User: The target is a CENP-V/GFA domain-containing protein from Hyphomicrobiales: MNGEKLHTGSCRCGLIGAEARADPILCSYCHCRDCRKQTGAPVMAFVGFREGDLAWLGQPQTWRSGGVERSFCGNCGSQIGYRDDQLPGEVYLSLGFMDAPENYPPTLHAFESRRLPFLHLDDDLPRYAGFSIGR
The starting design is a 69-residue minibinder: DERIMELKEEIIKAMIEYLKDGGDKELLDKIESLLDELENEMIRNGIYSYELMEFIGFVGEFLQEMREQ

Computed backbone of the complex, before any changes:
Amino acid sequence: MNGEKLHTGSCRCGLIGAEARADPILCSYCHCRDCRKQTGAPVMAFVGFREGDLAWLGQPQTWRSGGVERSFCGNCGSQIGYRDDQLPGEVYLSLGFMDAPENYPPTLHAFESRRLPFLHLDDDLPRYAGFSIGR
Amino acid sequence: DERIMELKEEIIKAMIEYLKDGGDKELLDKIESLLDELENEMIRNGIYSYELMEFIGFVGEFLQEMREQ
């Protein structure tokens, strides 16, 4: 269909997949400590969708801590998604889960105030000290 | 959560001390260490409040600005 792009993602082993025909609601970097602890990487990148726009192949396992839920593949360990009770109906997929990650350039930095000092990202994107755009 | 409140109070006191005492760099290092500990306590205990996350961002920004002067 004109203007509609199929977005797909898959875990490392291929047992878990997701599809969406609606565009993401947000693509962002997150520099917070929680994301670094969860991923083992110096920064995280998310591709956010409305939950109702996603169709799943397989069922991710989930891990919940307070109002935050993270999902992953139980077979290969791939990190898949993030949900926050304060953001109902939204699912933020890991950029690396997307099959064509180059199509999802981040549009902002969250928790840039917590960026590791050796990480240099040369862009003109909006940079937020915390989680909320409203600061 | 008592630990989180204690850490927030210690951070605030150290920030006030930094501003009063003309920018002692050792206080910035102390503030960052306390902020790291606060984040670890938040993560370990699953206490993800909007107010706490905003506080963390604010202190992080304070540290960036003071160190870049």
Where do they meet?

Advisor: Every structure and effect on binding here is computed by a prediction model, not measured in a laboratory. The binder's helix 2 lies against target R33, D34 and R114. Binder Y48, in the following loop, reaches target D34, S65, V68 and Q86. Helix 3 meets the target loops holding F111 to R114, A129 and F131.

User: Does N to W at position 40 weaken or strengthen binding?

Advisor: It greatly weakens predicted binding, so the starting design remains the incumbent, the best so far. N40 on helix 2 hydrogen-bonds to target R33, whereas the variant cannot be placed reliably. A bulky ring may fit poorly at this polar spot.

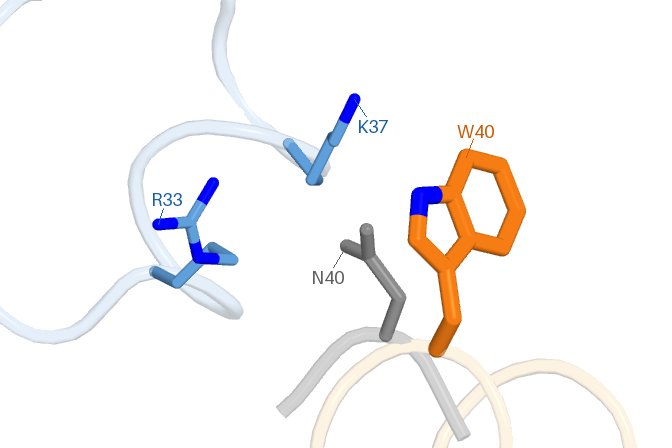
N to W at position 40 near target R33 and K37, with the old side chain gray, the new one orange and target residues blue. Only one of the repeated predictions is pictured each time, with dashes for its possible hydrogen bonds; the text goes by what most predictions agree on, which may be fewer bonds.

User: Would Y to R at position 50 hurt the binder's grip?

Advisor: No, it is predicted to improve it, and this becomes the incumbent. Y50 on helix 3 only grazes target Q86, while R50 rests against target F131 and hydrogen-bonds to the backbone of R135. Arginine probably suits this spot because it can lie along an aromatic ring while donating a hydrogen bond.

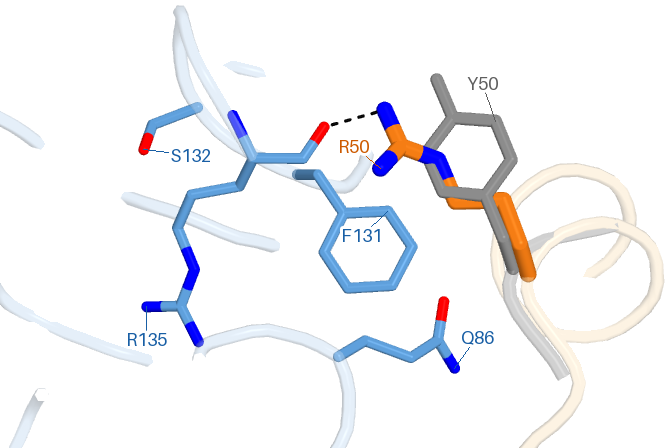
Y to R at position 50, with target Q86, F131, S132 and R135.

User: Rank E to M at position 32, E to K at 39, R to L at 50 and E to S at 61, together, against the incumbent.

Advisor: The incumbent is predicted to bind far more strongly. Its E39 forms a salt bridge with target R114, which its E32 brushes, while its R50 and E61 meet target F131 and A129. The variant has no dependable placement. Lysine facing arginines is a plausible cause, but no change is isolated.

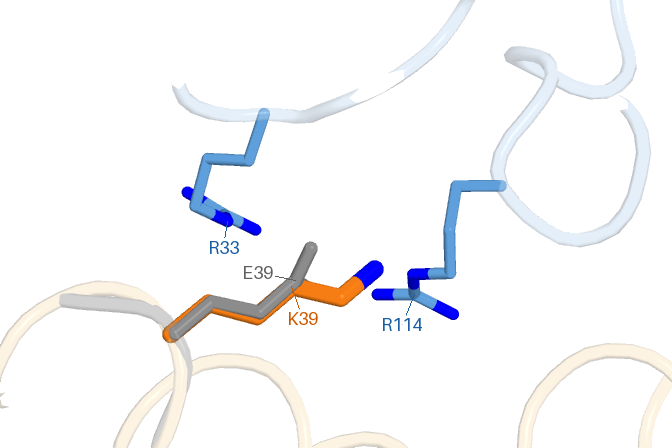
E to K at position 39, overlaid on the earlier design's pose, with target R33 and R114.

User: Can you tell me whether D to N at position 36 with S to D at 49 damages the interface?

Advisor: No, the pair is expected to benefit binding, and both carry forward. On helix 2, N36 replaces the salt bridges to target R33 and R114 with hydrogen bonds and still leans on R33. Loop position 49 makes no lasting contact either way. The contacts don't explain the gain, and neither change can take sole credit.

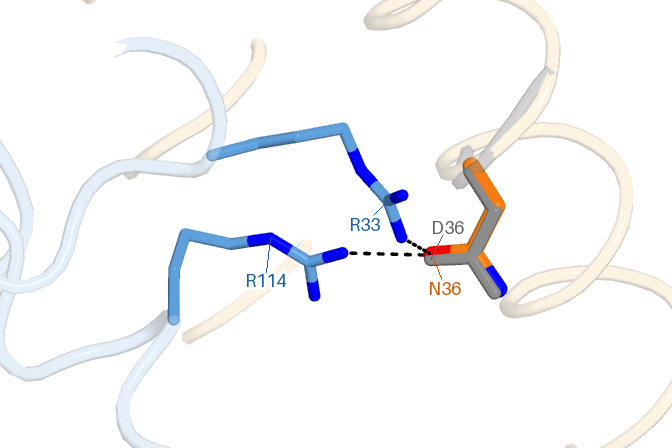
D to N at position 36, with target R33 and R114.

User: Does K to E at position 20 compromise recognition of the target?

Advisor: No, predicted recognition is unaffected, and the change is not kept. This helix 1 position does not engage the target with either charge.

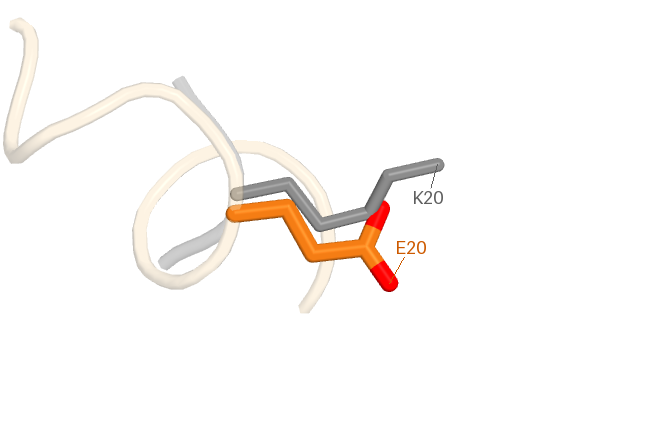
K to E at position 20, with no target residue close enough to draw.

User: Do L to I at position 35, G to E at 46, R to I at 50 and E to D at 61 weaken or strengthen binding?

Advisor: Together they sharply weaken predicted binding and are dropped. In the incumbent, L35 sits against target R114, loop residue G46 skims target S65 and G66, and E61 meets target A129. Isoleucine cannot reproduce the side-chain hydrogen bond from binder R50 to target R135, which may contribute, but the variant yields no trustworthy complex to inspect.

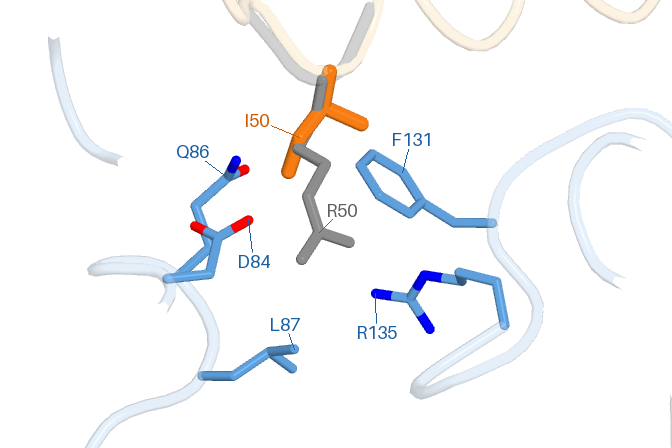
R to I at position 50, with target D84, Q86, L87, F131 and R135.

User: Would L to I at position 27 hurt the grip?

Advisor: No, binding is expected to hold steady, and the incumbent stays. These similar hydrophobic side chains on helix 2 both lack a persistent target contact.

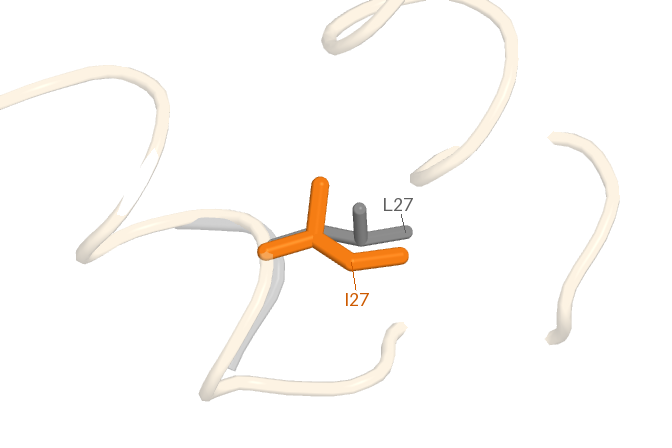
L to I at position 27, with no target residue in drawing range.

User: Which binds more strongly, E to K at position 2 or the incumbent?

Advisor: Neither; they look equivalent in the predictions, so E2 stays. Position 2, at the start of helix 1, is off the interface before and after.

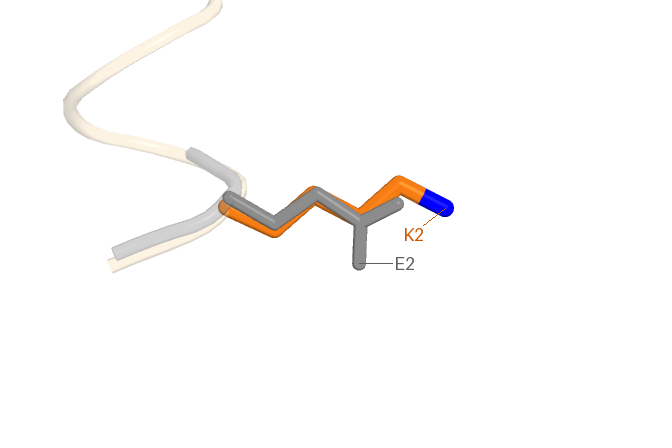
E to K at position 2, with no target residue near enough to show.

User: Does combining I to V at position 4, D to S at 21, L to I at 27 and E to K at 65 damage the interface?

Advisor: No, it benefits predicted binding, and this variant becomes the incumbent. The changes span all three helices, yet none of the old or new residues holds a target contact, so the contacts offer no explanation. The change at 27 is neutral alone, which suggests the others or the combination matter.

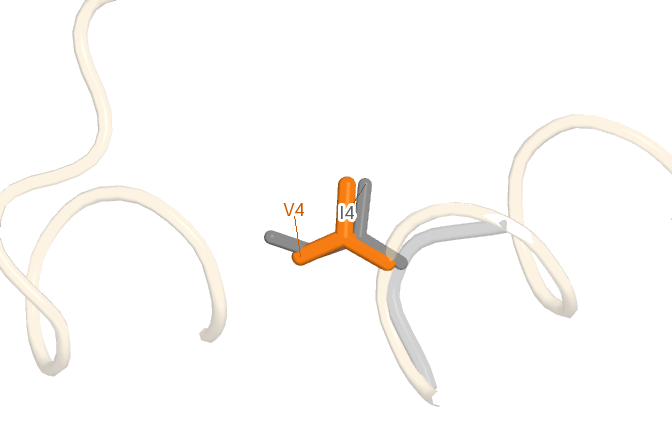
I to V at position 4, with no target residue close enough to draw.

User: Does E to H at position 39 with M to F at 53 compromise recognition?

Advisor: Yes, predicted recognition is badly compromised, and neither is kept. Binder E39 forms salt bridges with target R33 and R114, and binder M53 nestles against target F111 and F131. The variant finds no convincing position. Histidine gives up the negative charge, and a rigid phenylalanine may fit worse than flexible methionine; either could be responsible.

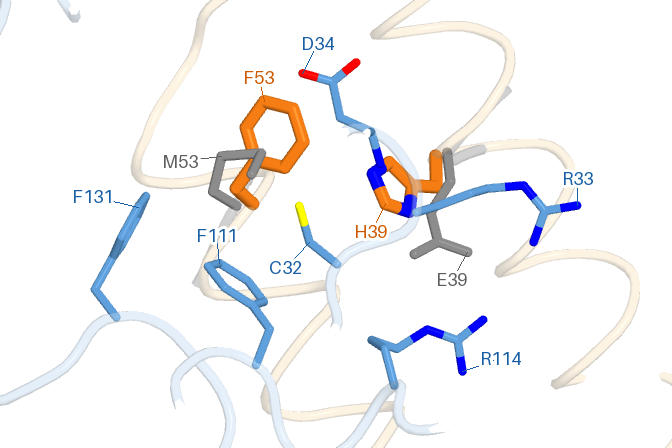
E to H at position 39 and M to F at 53, overlaid on the earlier design's pose, with target R33, F111, R114 and F131.

User: Does L to M at position 38 with E to A at 68 weaken or strengthen binding?

Advisor: Neither; computed binding is steady, and the incumbent stands. Although these positions lie on helices 2 and 3, neither engages the target in either design.

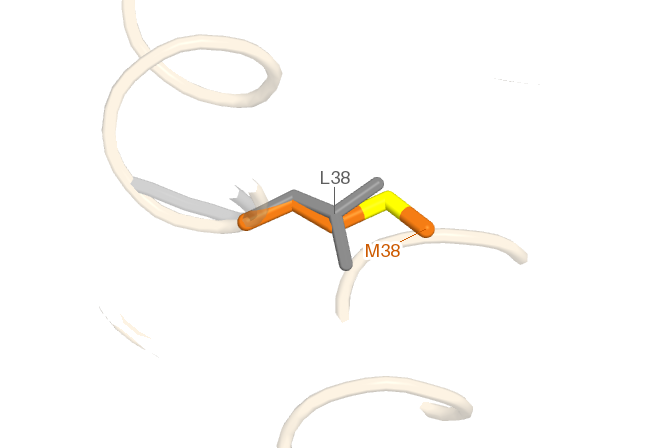
L to M at position 38, with no target residue in drawing range.

User: Would L to V at position 35, E to R at 39, I to V at 43 and E to D at 61 hurt the grip?

Advisor: Yes, predicted binding is much weaker, so the set is discarded. The original residues cover target R33, D34, R114 and A129, and the variant's placement is uncertain. Arginine at 39 would face positive charges, while the other changes shorten contacting side chains. Repulsion and looser packing could both contribute.

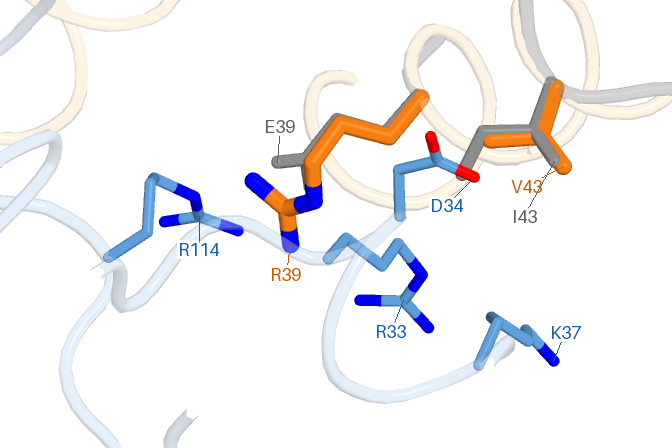
E to R at position 39 and I to V at 43, overlaid on the earlier design's pose, with target R33, D34, K37 and R114.

User: Rank a trial of M to L at position 53, E to V at 54, G to D at 57 and E to T at 61 against the incumbent.

Advisor: The incumbent is far stronger in the predictions. Along helix 3, L53 loses methionine's packing with target F111 and F131, V54 loses a faint touch on F131, and T61 only grazes target S113 and A129. Binder D57 hydrogen-bonds to target S113, as glycine's backbone does, and adds packing with A129, while binder E39 gains packing with target R114. These additions apparently fail to offset the losses, perhaps chiefly at the aromatic patch.

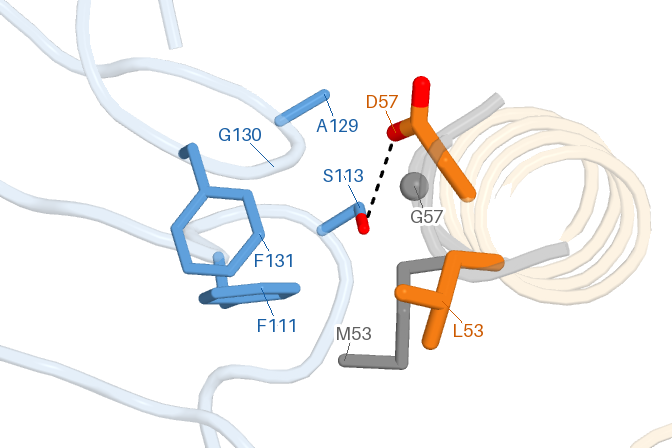
G to D at position 57 and M to L at 53, with target F111, S113, A129 and F131.

User: Can you tell me whether D to N at position 1 with K to E at 20 damages the interface?

Advisor: No, modelled binding holds, and the incumbent is unchanged. Neither the binder's first residue nor position 20 settles against the target, before or after.

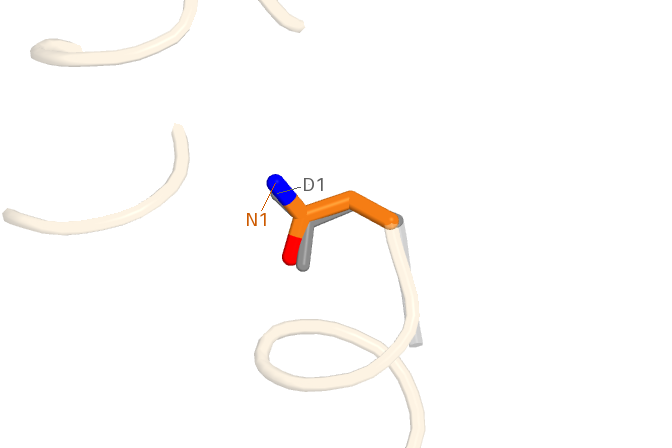
D to N at position 1, with no target residue near enough to show.

User: Do N to D at position 36, N to F at 40, I to V at 43 and Y to W at 48 compromise recognition?

Advisor: Yes, severely in the predictions, and none carries forward. Binder Y48 fits against target D34, S65 and V68 and hydrogen-bonds to D34, while positions 36, 40 and 43 lie by target R33. No reliable complex emerges for the variant. Tryptophan lacks tyrosine's hydroxyl, and a ring at 40 may again be too bulky. Earlier incumbents accommodate D36, making it a less likely main cause.

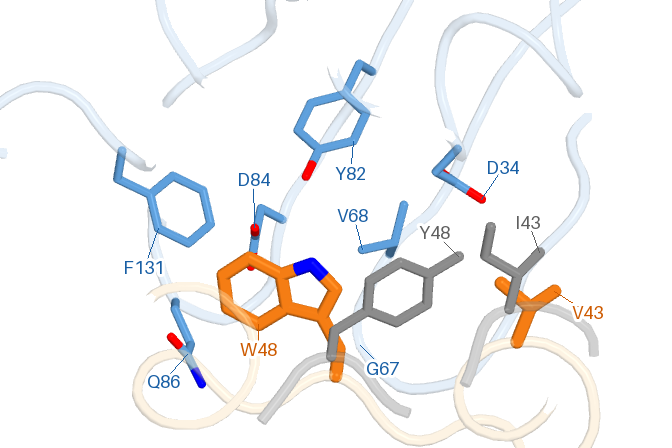
Y to W at position 48 and I to V at 43, with target D34, G67, V68 and Q86.

User: Do I to V at position 43, Y to Q at 48, R to M at 50 and Q to Y at 64 weaken or strengthen binding?

Advisor: They greatly weaken predicted binding, so the incumbent stays. Its I43 and Y48 flank target D34, its R50 bonds to the backbone of target R135, and its Q64 to that of target E112. Disturbing so much packing and hydrogen bonding may be why the variant has no clear binding position.

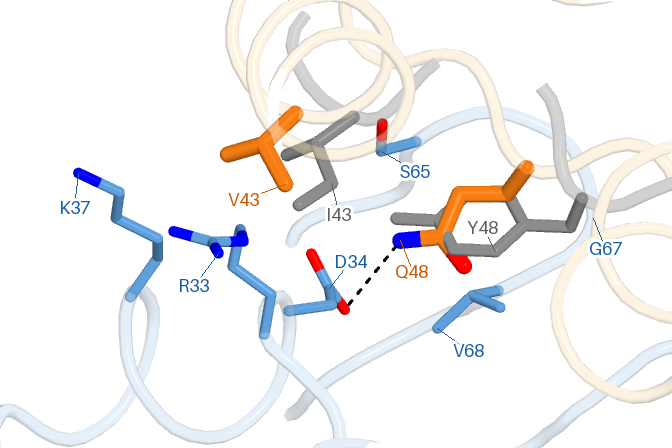
Y to Q at position 48 and I to V at 43, with target R33, D34, S65 and V68.

User: Would N to Q at position 36, E to D at 39, E to A at 61 and Q to M at 64 hurt the grip?

Advisor: Yes, binding is expected to be far weaker, and none is kept. Binder Q36 loses the hydrogen bonds to target R33 and R114, and the shorter D39 keeps a salt bridge only with R114. Binder A61 merely brushes target S113 and A129, and M64 lies against target E112 and S113 without glutamine's hydrogen bond. Binder Y48 also loses its backbone hydrogen bond to target Q86. Side-chain length seems to matter alongside polarity.

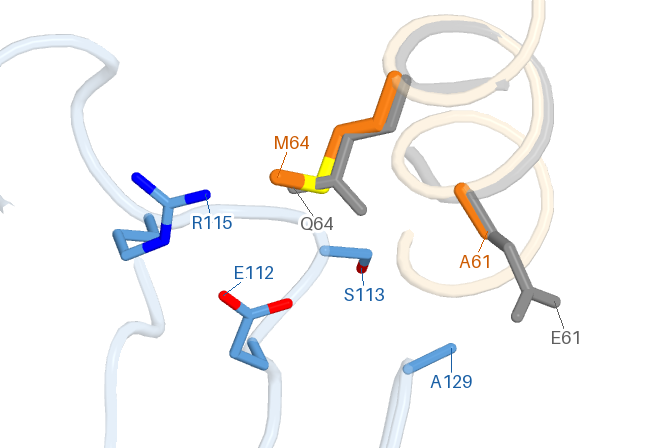
Q to M at position 64 and E to A at 61, with target E112, S113, R115 and A129.

User: Rank I to F at position 43, Y to F at 48, G to S at 60 and E to D at 61, together, against the incumbent.

Advisor: The incumbent is predicted to bind much more strongly. Binder F43 and D61 keep their packing partners, but F48, lacking the hydroxyl, touches target G66 and V68 with no hydrogen bond to D34 or Q86. Binder S60 gains a hydrogen bond to target R114, while binder L35 and N36 lose their hold on that arginine. New contacts from binder G46, R50 and M53 to target G66, D84 and C32, respectively, suggest a shift into a less favorable fit.

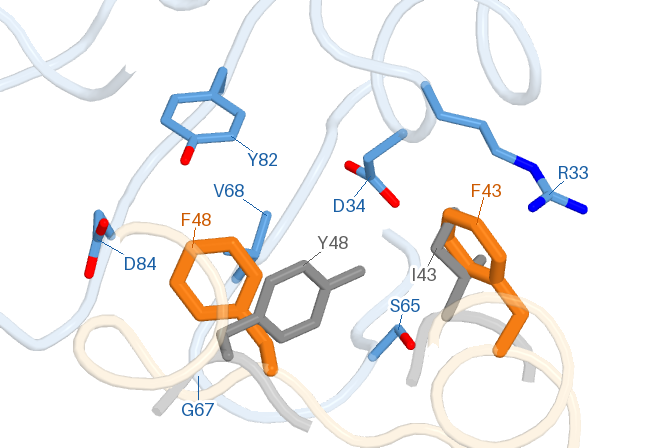
Y to F at position 48 and I to F at 43, with target R33, D34, S65 and V68.

User: Which design is best overall?

Advisor: The best in the predictions is this one: DERVMELKEEIIKAMIEYLKSGGDKEILDKIESLLNELENEMIRNGIYDRELMEFIGFVGEFLQKMREQ
Its modelled interface is confident, and its predicted binding is far better than the starting design's. It carries Y to R at position 50, D to N at 36, S to D at 49, I to V at 4, D to S at 21, L to I at 27 and E to K at 65.

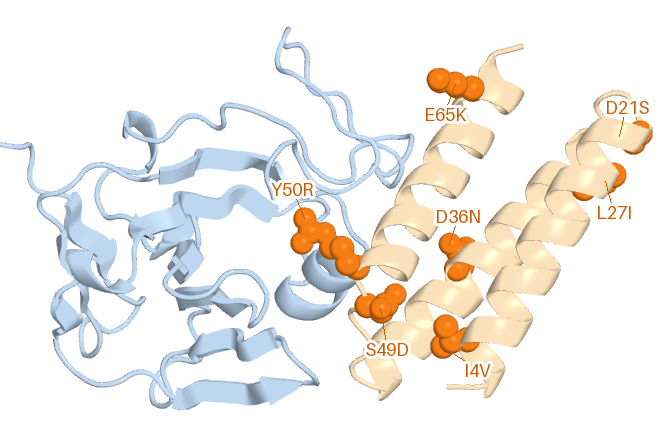
The final complex, with the target pale blue, the binder pale orange and side chains that differ from the start as orange spheres.

User: What does this target want from a binder?

Advisor: The predictions favor meeting target R33 and R114 with an amide at N36, a full-length acid at E39, and aliphatic packing from L35, I43 and I56. In the binder's loop, they favor Y48, offering a ring for packing and a hydroxyl for target D34. On helix 3, they favor R50 and flexible M53 at the target's aromatic patch, with G57, E61 and hydrogen-bonding Q64 along target E112, S113 and A129.

They disfavor tryptophan at binder position 40. With less certainty, because these changes come in groups, they also disfavor a positive or shortened side chain at 39, hydrophobic replacements for R50, and substitutes for Y48 or M53. Changes away from the interface are mostly neutral, though one combination improves predicted binding.